The target was a universal stress protein from Betaproteobacteria: MPCVRTIKGGRMFKSILIPTDGSKLSDQAVRQGLQLAKSLGAKVVALHVTAPFHVLAASAAALTETREQSEKGAAEFSKRIFDVIAGMAREAGVACTCHSHSGEHVWQEIIMAAEKFGCDAICMASHGRRGIGAVLIGSETVKVLTHSKIPVLVVR

The starting binder was a nanobody, numbered here sequentially along its chain: QVQLQESGGGLVQAGGSLRLSCAASGITDSYVFMAWYRQTPGKQRERIAIIFTGGLIGYVDSVKGRFTISRDDAKNTMYLQMNSLIPEDTAVYYCNLVKFEGSPLKSFWGRGTQVTVSS

Folding the sequences together gives this model.
Amino acid sequence: MPCVRTIKGGRMFKSILIPTDGSKLSDQAVRQGLQLAKSLGAKVVALHVTAPFHVLAASAAALTETREQSEKGAAEFSKRIFDVIAGMAREAGVACTCHSHSGEHVWQEIIMAAEKFGCDAICMASHGRRGIGAVLIGSETVKVLTHSKIPVLVVR
Amino acid sequence: QVQLQESGGGLVQAGGSLRLSCAASGITDSYVFMAWYRQTPGKQRERIAIIFTGGLIGYVDSVKGRFTISRDDAKNTMYLQMNSLIPEDTAVYYCNLVKFEGSPLKSFWGRGTQVTVSS
Repeated sequence: MPCVRTIKGGRMFKSILIPTDGSKLSDQAVRQGLQLAKSLGAKVVALHVTAPFHVLAASAAALTETREQSEKGAAEFSKRIFDVIAGMAREAGVACTCHSHSGEHVWQEIIMAAEKFGCDAICMASHGRRGIGAVLIGSETVKVLTHSKIPVLVVR
Repeated sequence: QVQLQESGGGLVQAGGSLRLSCAASGITDSYVFMAWYRQTPGKQRERIAIIFTGGLIGYVDSVKGRFTISRDDAKNTMYLQMNSLIPEDTAVYYCNLVKFEGSPLKSFWGRGTQVTVSS
């Protein structure tokens, strides 16, 4: 069941931001968000947030990879995600543009992108719903719900 | 399965009020939103008010401040209170309900009710 935070003022629900990390759970949320956008007559802005190189290089797995190699790999991953999303959007009959933003805090990038692109709602997955245990809202979703100035639609 | 029945339309003079009702049957607690649309001849159907399960409400500018959408969960009925009506509000008004049926979202529509505002 979608969860919607009450906010003052009128809403047209014409442009919806849908973040993705390329996971199966994220793909399910994108698909449901596209169906919702279709029902509302809205366009979609899909957002993939990537980690900046200095965050990746601080990990124990950072070996010989250069900044250029790391950034190229991230761009290729984003492109594969966007190809999948474009296919979903075409199937749903929904206009969709795809963007990637680099940032350390996923929730901040989501909120900033919604403002930058003039979205009037954010649609996010309910994280942790089964395979990890009881239904739990993911930490990024909680932070977006807490800090967003526009409605956040949480899908299962 | 889900059926929507609008009522409360009719003829009213400019400046007057009407209350539309949309009774839903076959409803499960999985609905996402309900909305009012209106359509004038030769134009596309326009969403004018929306209410989500969580209580979030939205309006188009042309009705904001004059129309109020609400829902009575116990009666499975959505309402549209229309005040300060003007001839431009003349249209067929449609009730819309969107819900999950398993994975897919499904959209359901009423038959519509005519509202005519005379000067």

The site had two neighboring parts. A target helix presented Q32, Q35, L36, S39 and L40, mainly to the binder's CDR1 and CDR3. Beside it, target loop residues M12, F13 and P151 and strand residue L153 met CDR2 and the framework.

Every structure and outcome we will look at was computed, and none was measured. Each variant was made from the best design up to that point, the parent sequence, and compared with it.

## F100W

We began in CDR3, where the binder's F100 rested against target Q32, and changed it to tryptophan. What followed was stronger predicted binding. W100 reached both Q32 and Q35, probably thanks to its broader ring, and binder S103 gained a backbone hydrogen bond to Q35. This became the parent sequence.

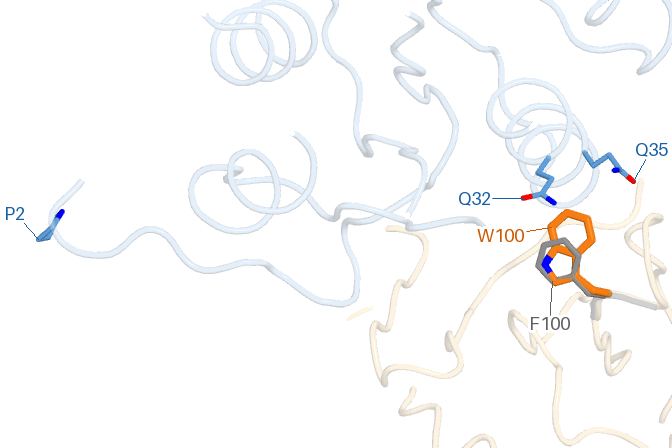
F100W near target Q32 and Q35, with the old side chain gray, the new one orange and target residues blue. The close-ups each come from a single predicted structure, whose polar contacts are dashed; only those that persist from model to model count as bonds in the text.

## W100Y

Engineered into the parent sequence, W100Y replaced the ring spanning those two glutamines and roughly preserved modelled binding. Tyrosine only grazed target Q32, and the binder's S103 bond disappeared, so the contacts did not explain the tie. Tryptophan stayed.

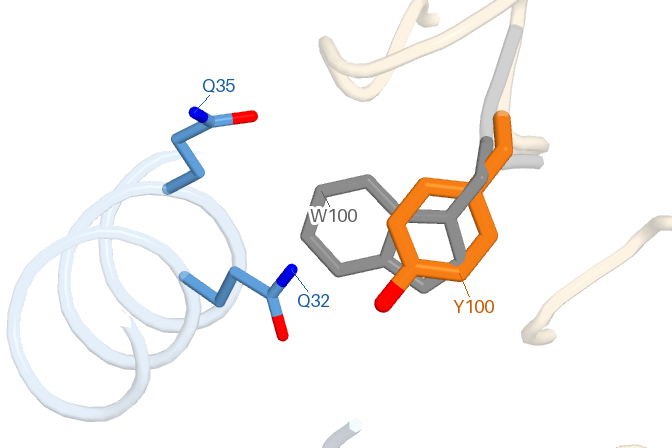
W100Y beside target Q32 and Q35.

## G58E and Y59W

In CDR2, G58 lightly touched target R11 and F13, while Y59 skimmed G9 through M12. Predicted affinity after G58E and Y59W was reduced. E58 packed against target M12 and F13, and W59 retained only a faint touch on M12. A charge against greasy side chains may have been costly, but either replacement could have been responsible. Neither was kept.

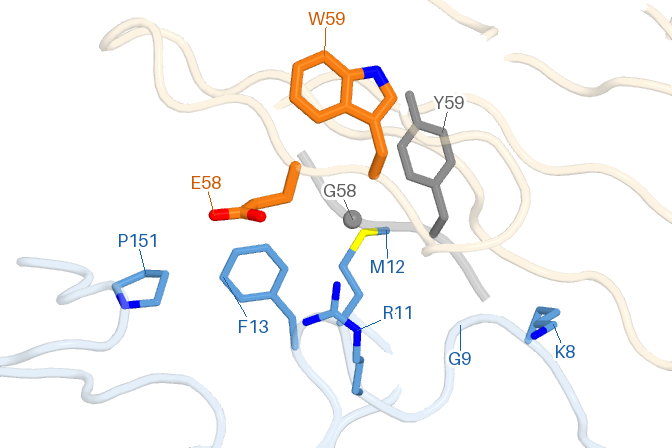
G58E and Y59W along target R11, M12 and F13.

## F52M, I57V and L105V

The binder's F52 lay on target F13 and L153, I57 brushed R11, and L105 packed on Q35 and L36. We changed them by F52M, I57V and L105V, and predicted binding was severely impaired. No reliable pose emerged. Losing hydrophobic packing on both halves of the site was a plausible cause, and the parent stood.

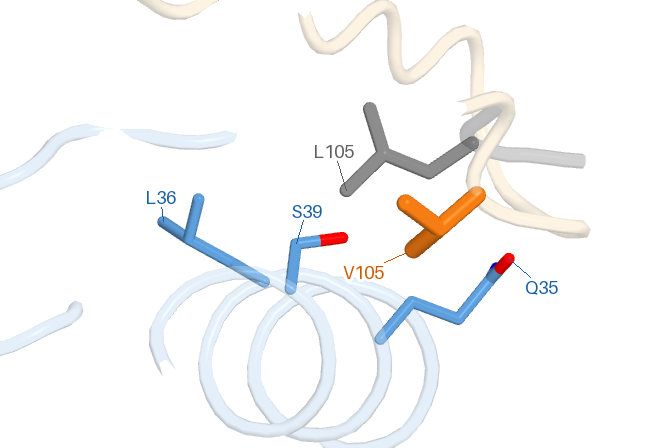
L105V overlaid on the parent's pose, near target Q35, L36 and S39.

## F33I, F52N and G58S

In CDR1, F33 covered target L36, S39 and L40. Combined with F52N and G58S, at the two CDR2 positions facing target F13, the F33I replacement greatly loosened modelled binding. The binder could not be placed with confidence. Removing two aromatic rings probably mattered, though their shares could not be separated. We discarded the variant.

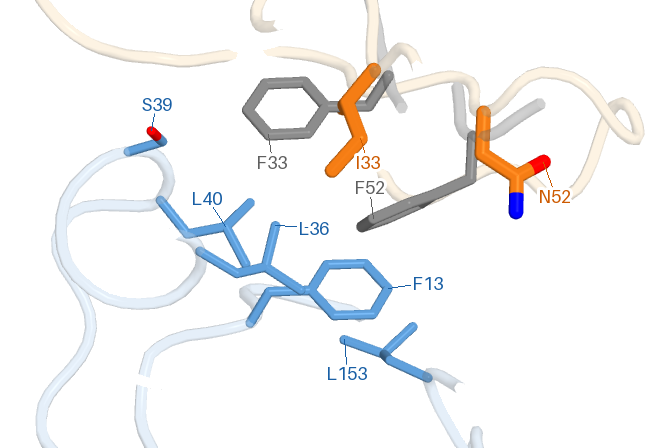
F52N and F33I overlaid on the parent's pose, near target F13, L36, L40 and L153.

## F52Y

F52Y added just a hydroxyl to the binder's ring on target F13 and L153. Expected affinity fell sharply, leaving no dependable pose. This time one replacement was responsible, suggesting that the hydrophobic patch had no room or hydrogen-bonding partner for a hydroxyl. Phenylalanine stayed.

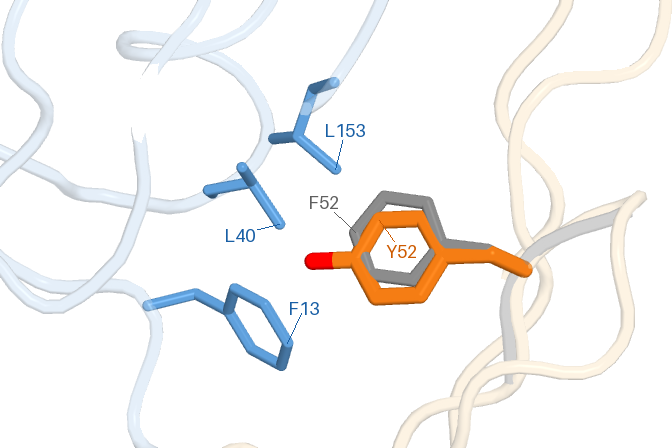
F52Y overlaid on the parent's pose, among target F13, L40 and L153.

## V98A

The binder's V98, in CDR3, leaned on target S39. We trimmed it by V98A, with no net effect on predicted binding. Alanine made no lasting contact, while framework R47 picked up packing on target M12. The valine contact seemed dispensable, but the parent was retained.

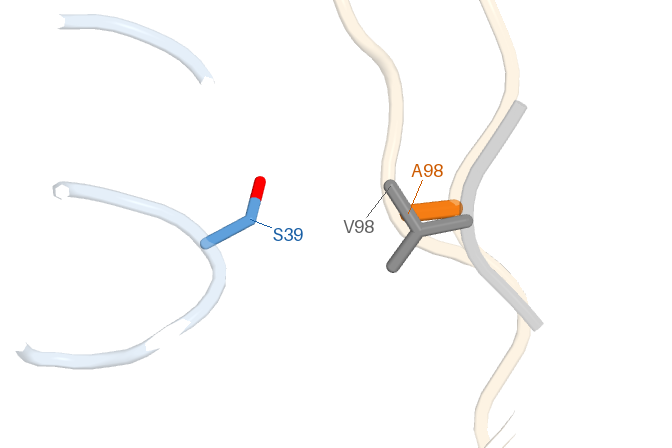
V98A opposite target S39.

## F33L, Y59W and S103T

Binder F33 sat on the target helix, Y59 skimmed the G9 to M12 loop, and S103 bonded through its backbone to Q35. Introduced together, F33L, Y59W and S103T weakened modelled binding drastically, and no convincing pose remained. Y59W had appeared in a milder loss earlier, which cast suspicion on F33L without clearing S103T. All were dropped.

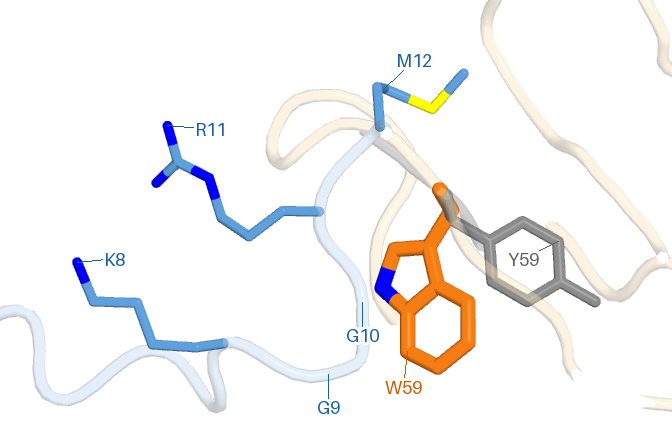
Y59W beside target K8 through M12.

## Y59F

Y59F removed the hydroxyl from the binder's tyrosine skimming that same loop. Predicted affinity was essentially unchanged. F59 still brushed target G10, R11 and M12, so the hydroxyl apparently contributed little in this pose. We kept tyrosine.

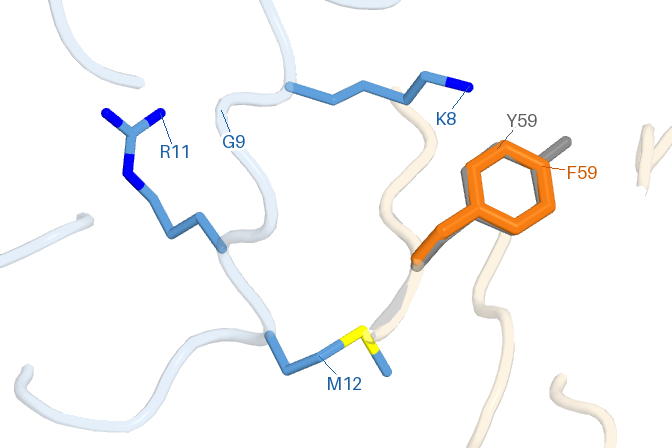
Y59F near target G9, R11 and M12.

## G58L, S103N and P104T

Binder G58 scarcely reached target R11 and F13, S103 bonded to Q35, and P104 grazed Q35. We changed them by G58L, S103N and P104T, and predicted binding was enhanced.

The pose shifted. L58 packed along target G10 through F13, and the binder's I57 gained a backbone-to-backbone hydrogen bond with G10. Binder I50 moved from target F13 to M12, while R47 traded its bond to the M12 backbone for one to S39 and left the like-charged K14. N103 and T104 echoed their predecessors' contacts. Leucine filling space beside the loop was thus the likeliest explanation, though it was never tested alone. All three entered the parent sequence.

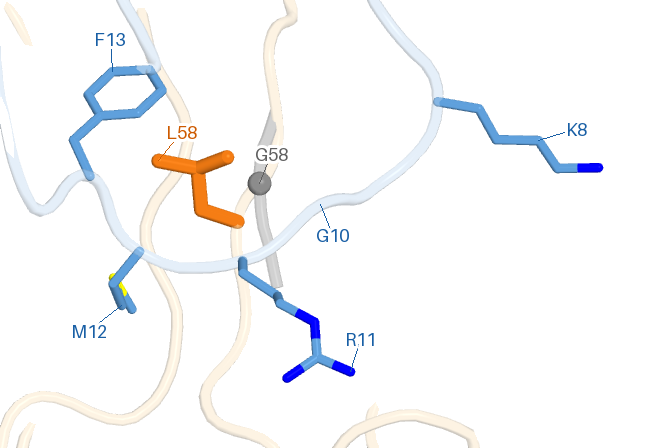
G58L against target G10, R11, M12 and F13.

## G54Y, G55S and G102Q

Binder G54 and G55 just reached target V4 and T6, and G102 had no regular partner. Built into the new parent, G54Y, G55S and G102Q loosened modelled binding. Y54 and S55 found no stable contact, and Q102 merely brushed target R156. Binder F33 lost its packing on L36, and F52 on F13. The glycines may have allowed turns that seated those rings, and they stayed.

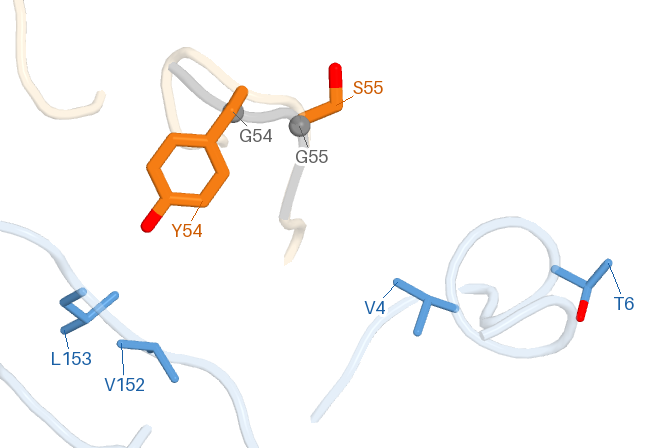
G54Y and G55S near target V4, T6 and L153.

## F52L and L58W

By now the binder's F52 touched target F13, L40 and L153, and L58 lined G10 through F13. Expected affinity after F52L and L58W was far lower, with no trustworthy pose. Leucine may have underfilled the ring's place, or tryptophan crowded the loop. We kept neither.

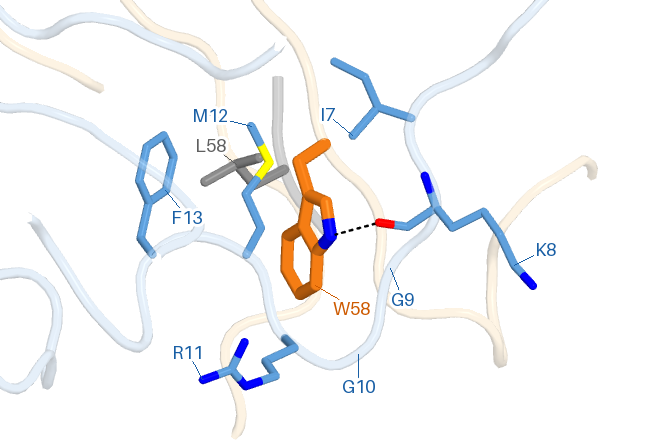
L58W beside target I7 through F13.

## L58G, W100F and N103S

Binder L58 held the target loop, W100 lay on Q32 and Q35, and N103 bonded to Q35. We restored the starting residues by L58G, W100F and N103S, and predicted binding suffered heavily. G58 hardly touched the loop, F100 reached only Q32, and the binder's I57 lost its bond to G10. S103 still bonded to Q35, pointing toward the lost packing as the cause. The parent stood.

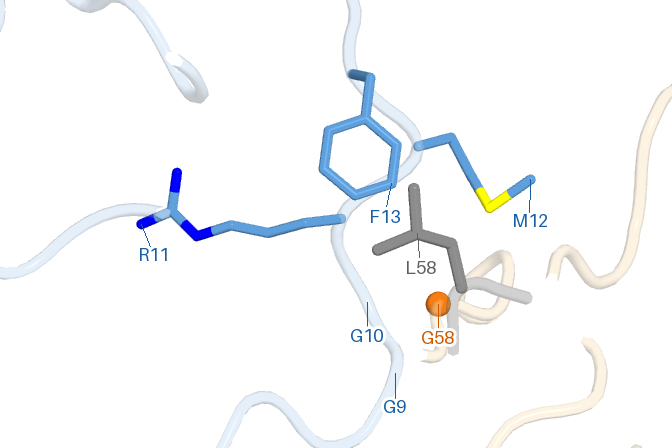
L58G beside target G10 through F13.

## V32L, F33W and W100Q

Binder V32 grazed target P2 and L36, while F33 and W100 covered the helix. Engineered into the parent, V32L, F33W and W100Q greatly weakened modelled binding, and no pose was credible. Crowding in CDR1 or losing the CDR3 ring could each have explained it. None was carried forward.

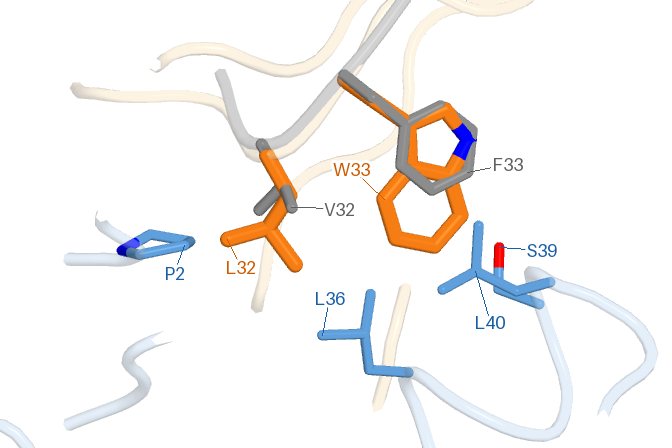
F33W and V32L overlaid on the parent's pose, near target L36, S39 and L40.

## T28S

The binder's T28, in CDR1, had no consistent target contact. Predicted affinity after T28S was about the same. Serine made none either, as expected away from the interface, and threonine remained.

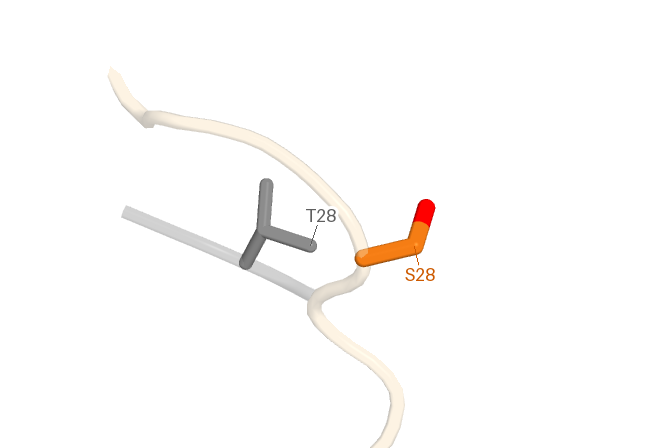
T28S, with no target residue close enough to be drawn.

## L56M and I57T

In CDR2, L56 packed on target V4, F13 and P151, while I57 packed on G9 and bonded to the G10 backbone. We changed them by L56M and I57T, and predicted binding strengthened. M56 exchanged V4 for I7, keeping F13 and P151. T57 made backbone-to-backbone hydrogen bonds with I7, G9 and G10, plus another bond to the G9 backbone. Flexible methionine and small, polar threonine probably let the chains pair more closely. Both joined the parent sequence.

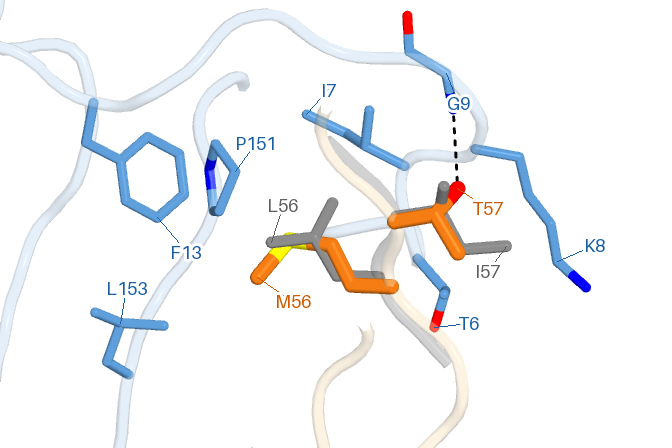
L56M and I57T near target I7, G9, F13 and P151.

## T57V and L105S

Binder T57 bonded along that target loop, and L105 packed on Q35 and L36 with a backbone bond to Q35. Introduced together, T57V and L105S sharply loosened modelled binding, leaving the pose uncertain. One removed a hydroxyl and the other a hydrophobic contact, and either could have mattered. Both were rejected.

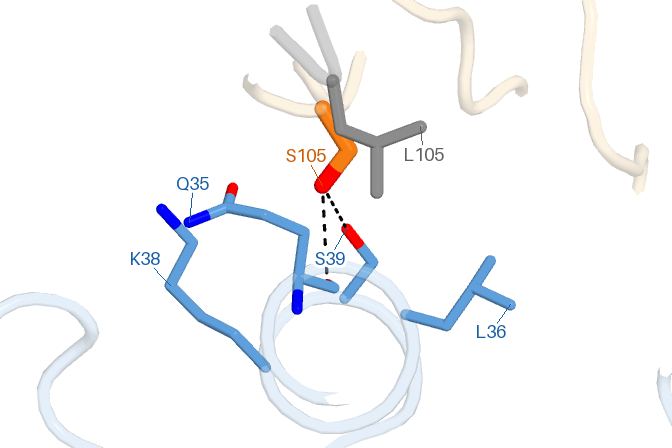
L105S beside target Q35, L36 and S39.

## What the target asked of a binder

The best design carried L56M, I57T, G58L, F100W, S103N and P104T. It had a confidently modelled interface and far better predicted binding than the start.

Its sequence was: QVQLQESGGGLVQAGGSLRLSCAASGITDSYVFMAWYRQTPGKQRERIAIIFTGGMTLYVDSVKGRFTISRDDAKNTMYLQMNSLIPEDTAVYYCNLVKWEGNTLKSFWGRGTQVTVSS

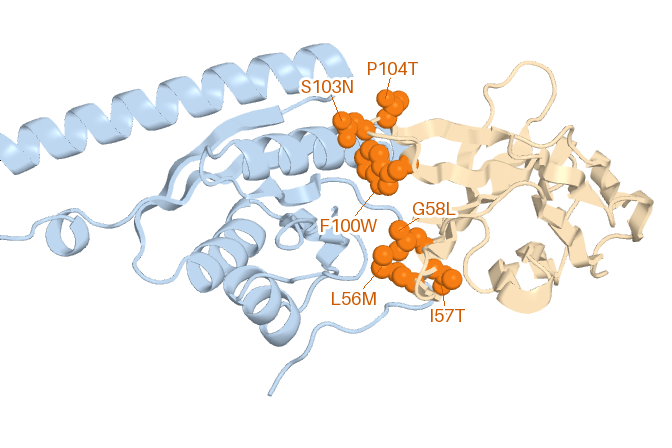
The final complex, with the target pale blue, the binder pale orange and side chains differing from the start as orange spheres.

The predictions favored hydrophobic cover on both halves of the site. On the target helix, that meant binder F33 over L36, S39 and L40, L105 on Q35 and L36, and a broad ring at position 100, where tryptophan beat phenylalanine and tyrosine tied with tryptophan. Against target F13 and L40, it meant phenylalanine at binder position 52.

Along the target's I7 to F13 loop, they favored hydrophobic M56 and L58 flanking a hydrogen-bonding T57. The binder's framework completed that grip, with R47 bonding to the backbone of target S39 and L40, and D61 forming a salt bridge with R11.

The clearest thing to avoid was a hydroxyl on binder F52. Replacing F33, shortening L105 and replacing the CDR2 turn glycines also accompanied predicted losses, though always alongside other changes. Small replacements at binder positions 28, 59 and 98 made little predicted difference.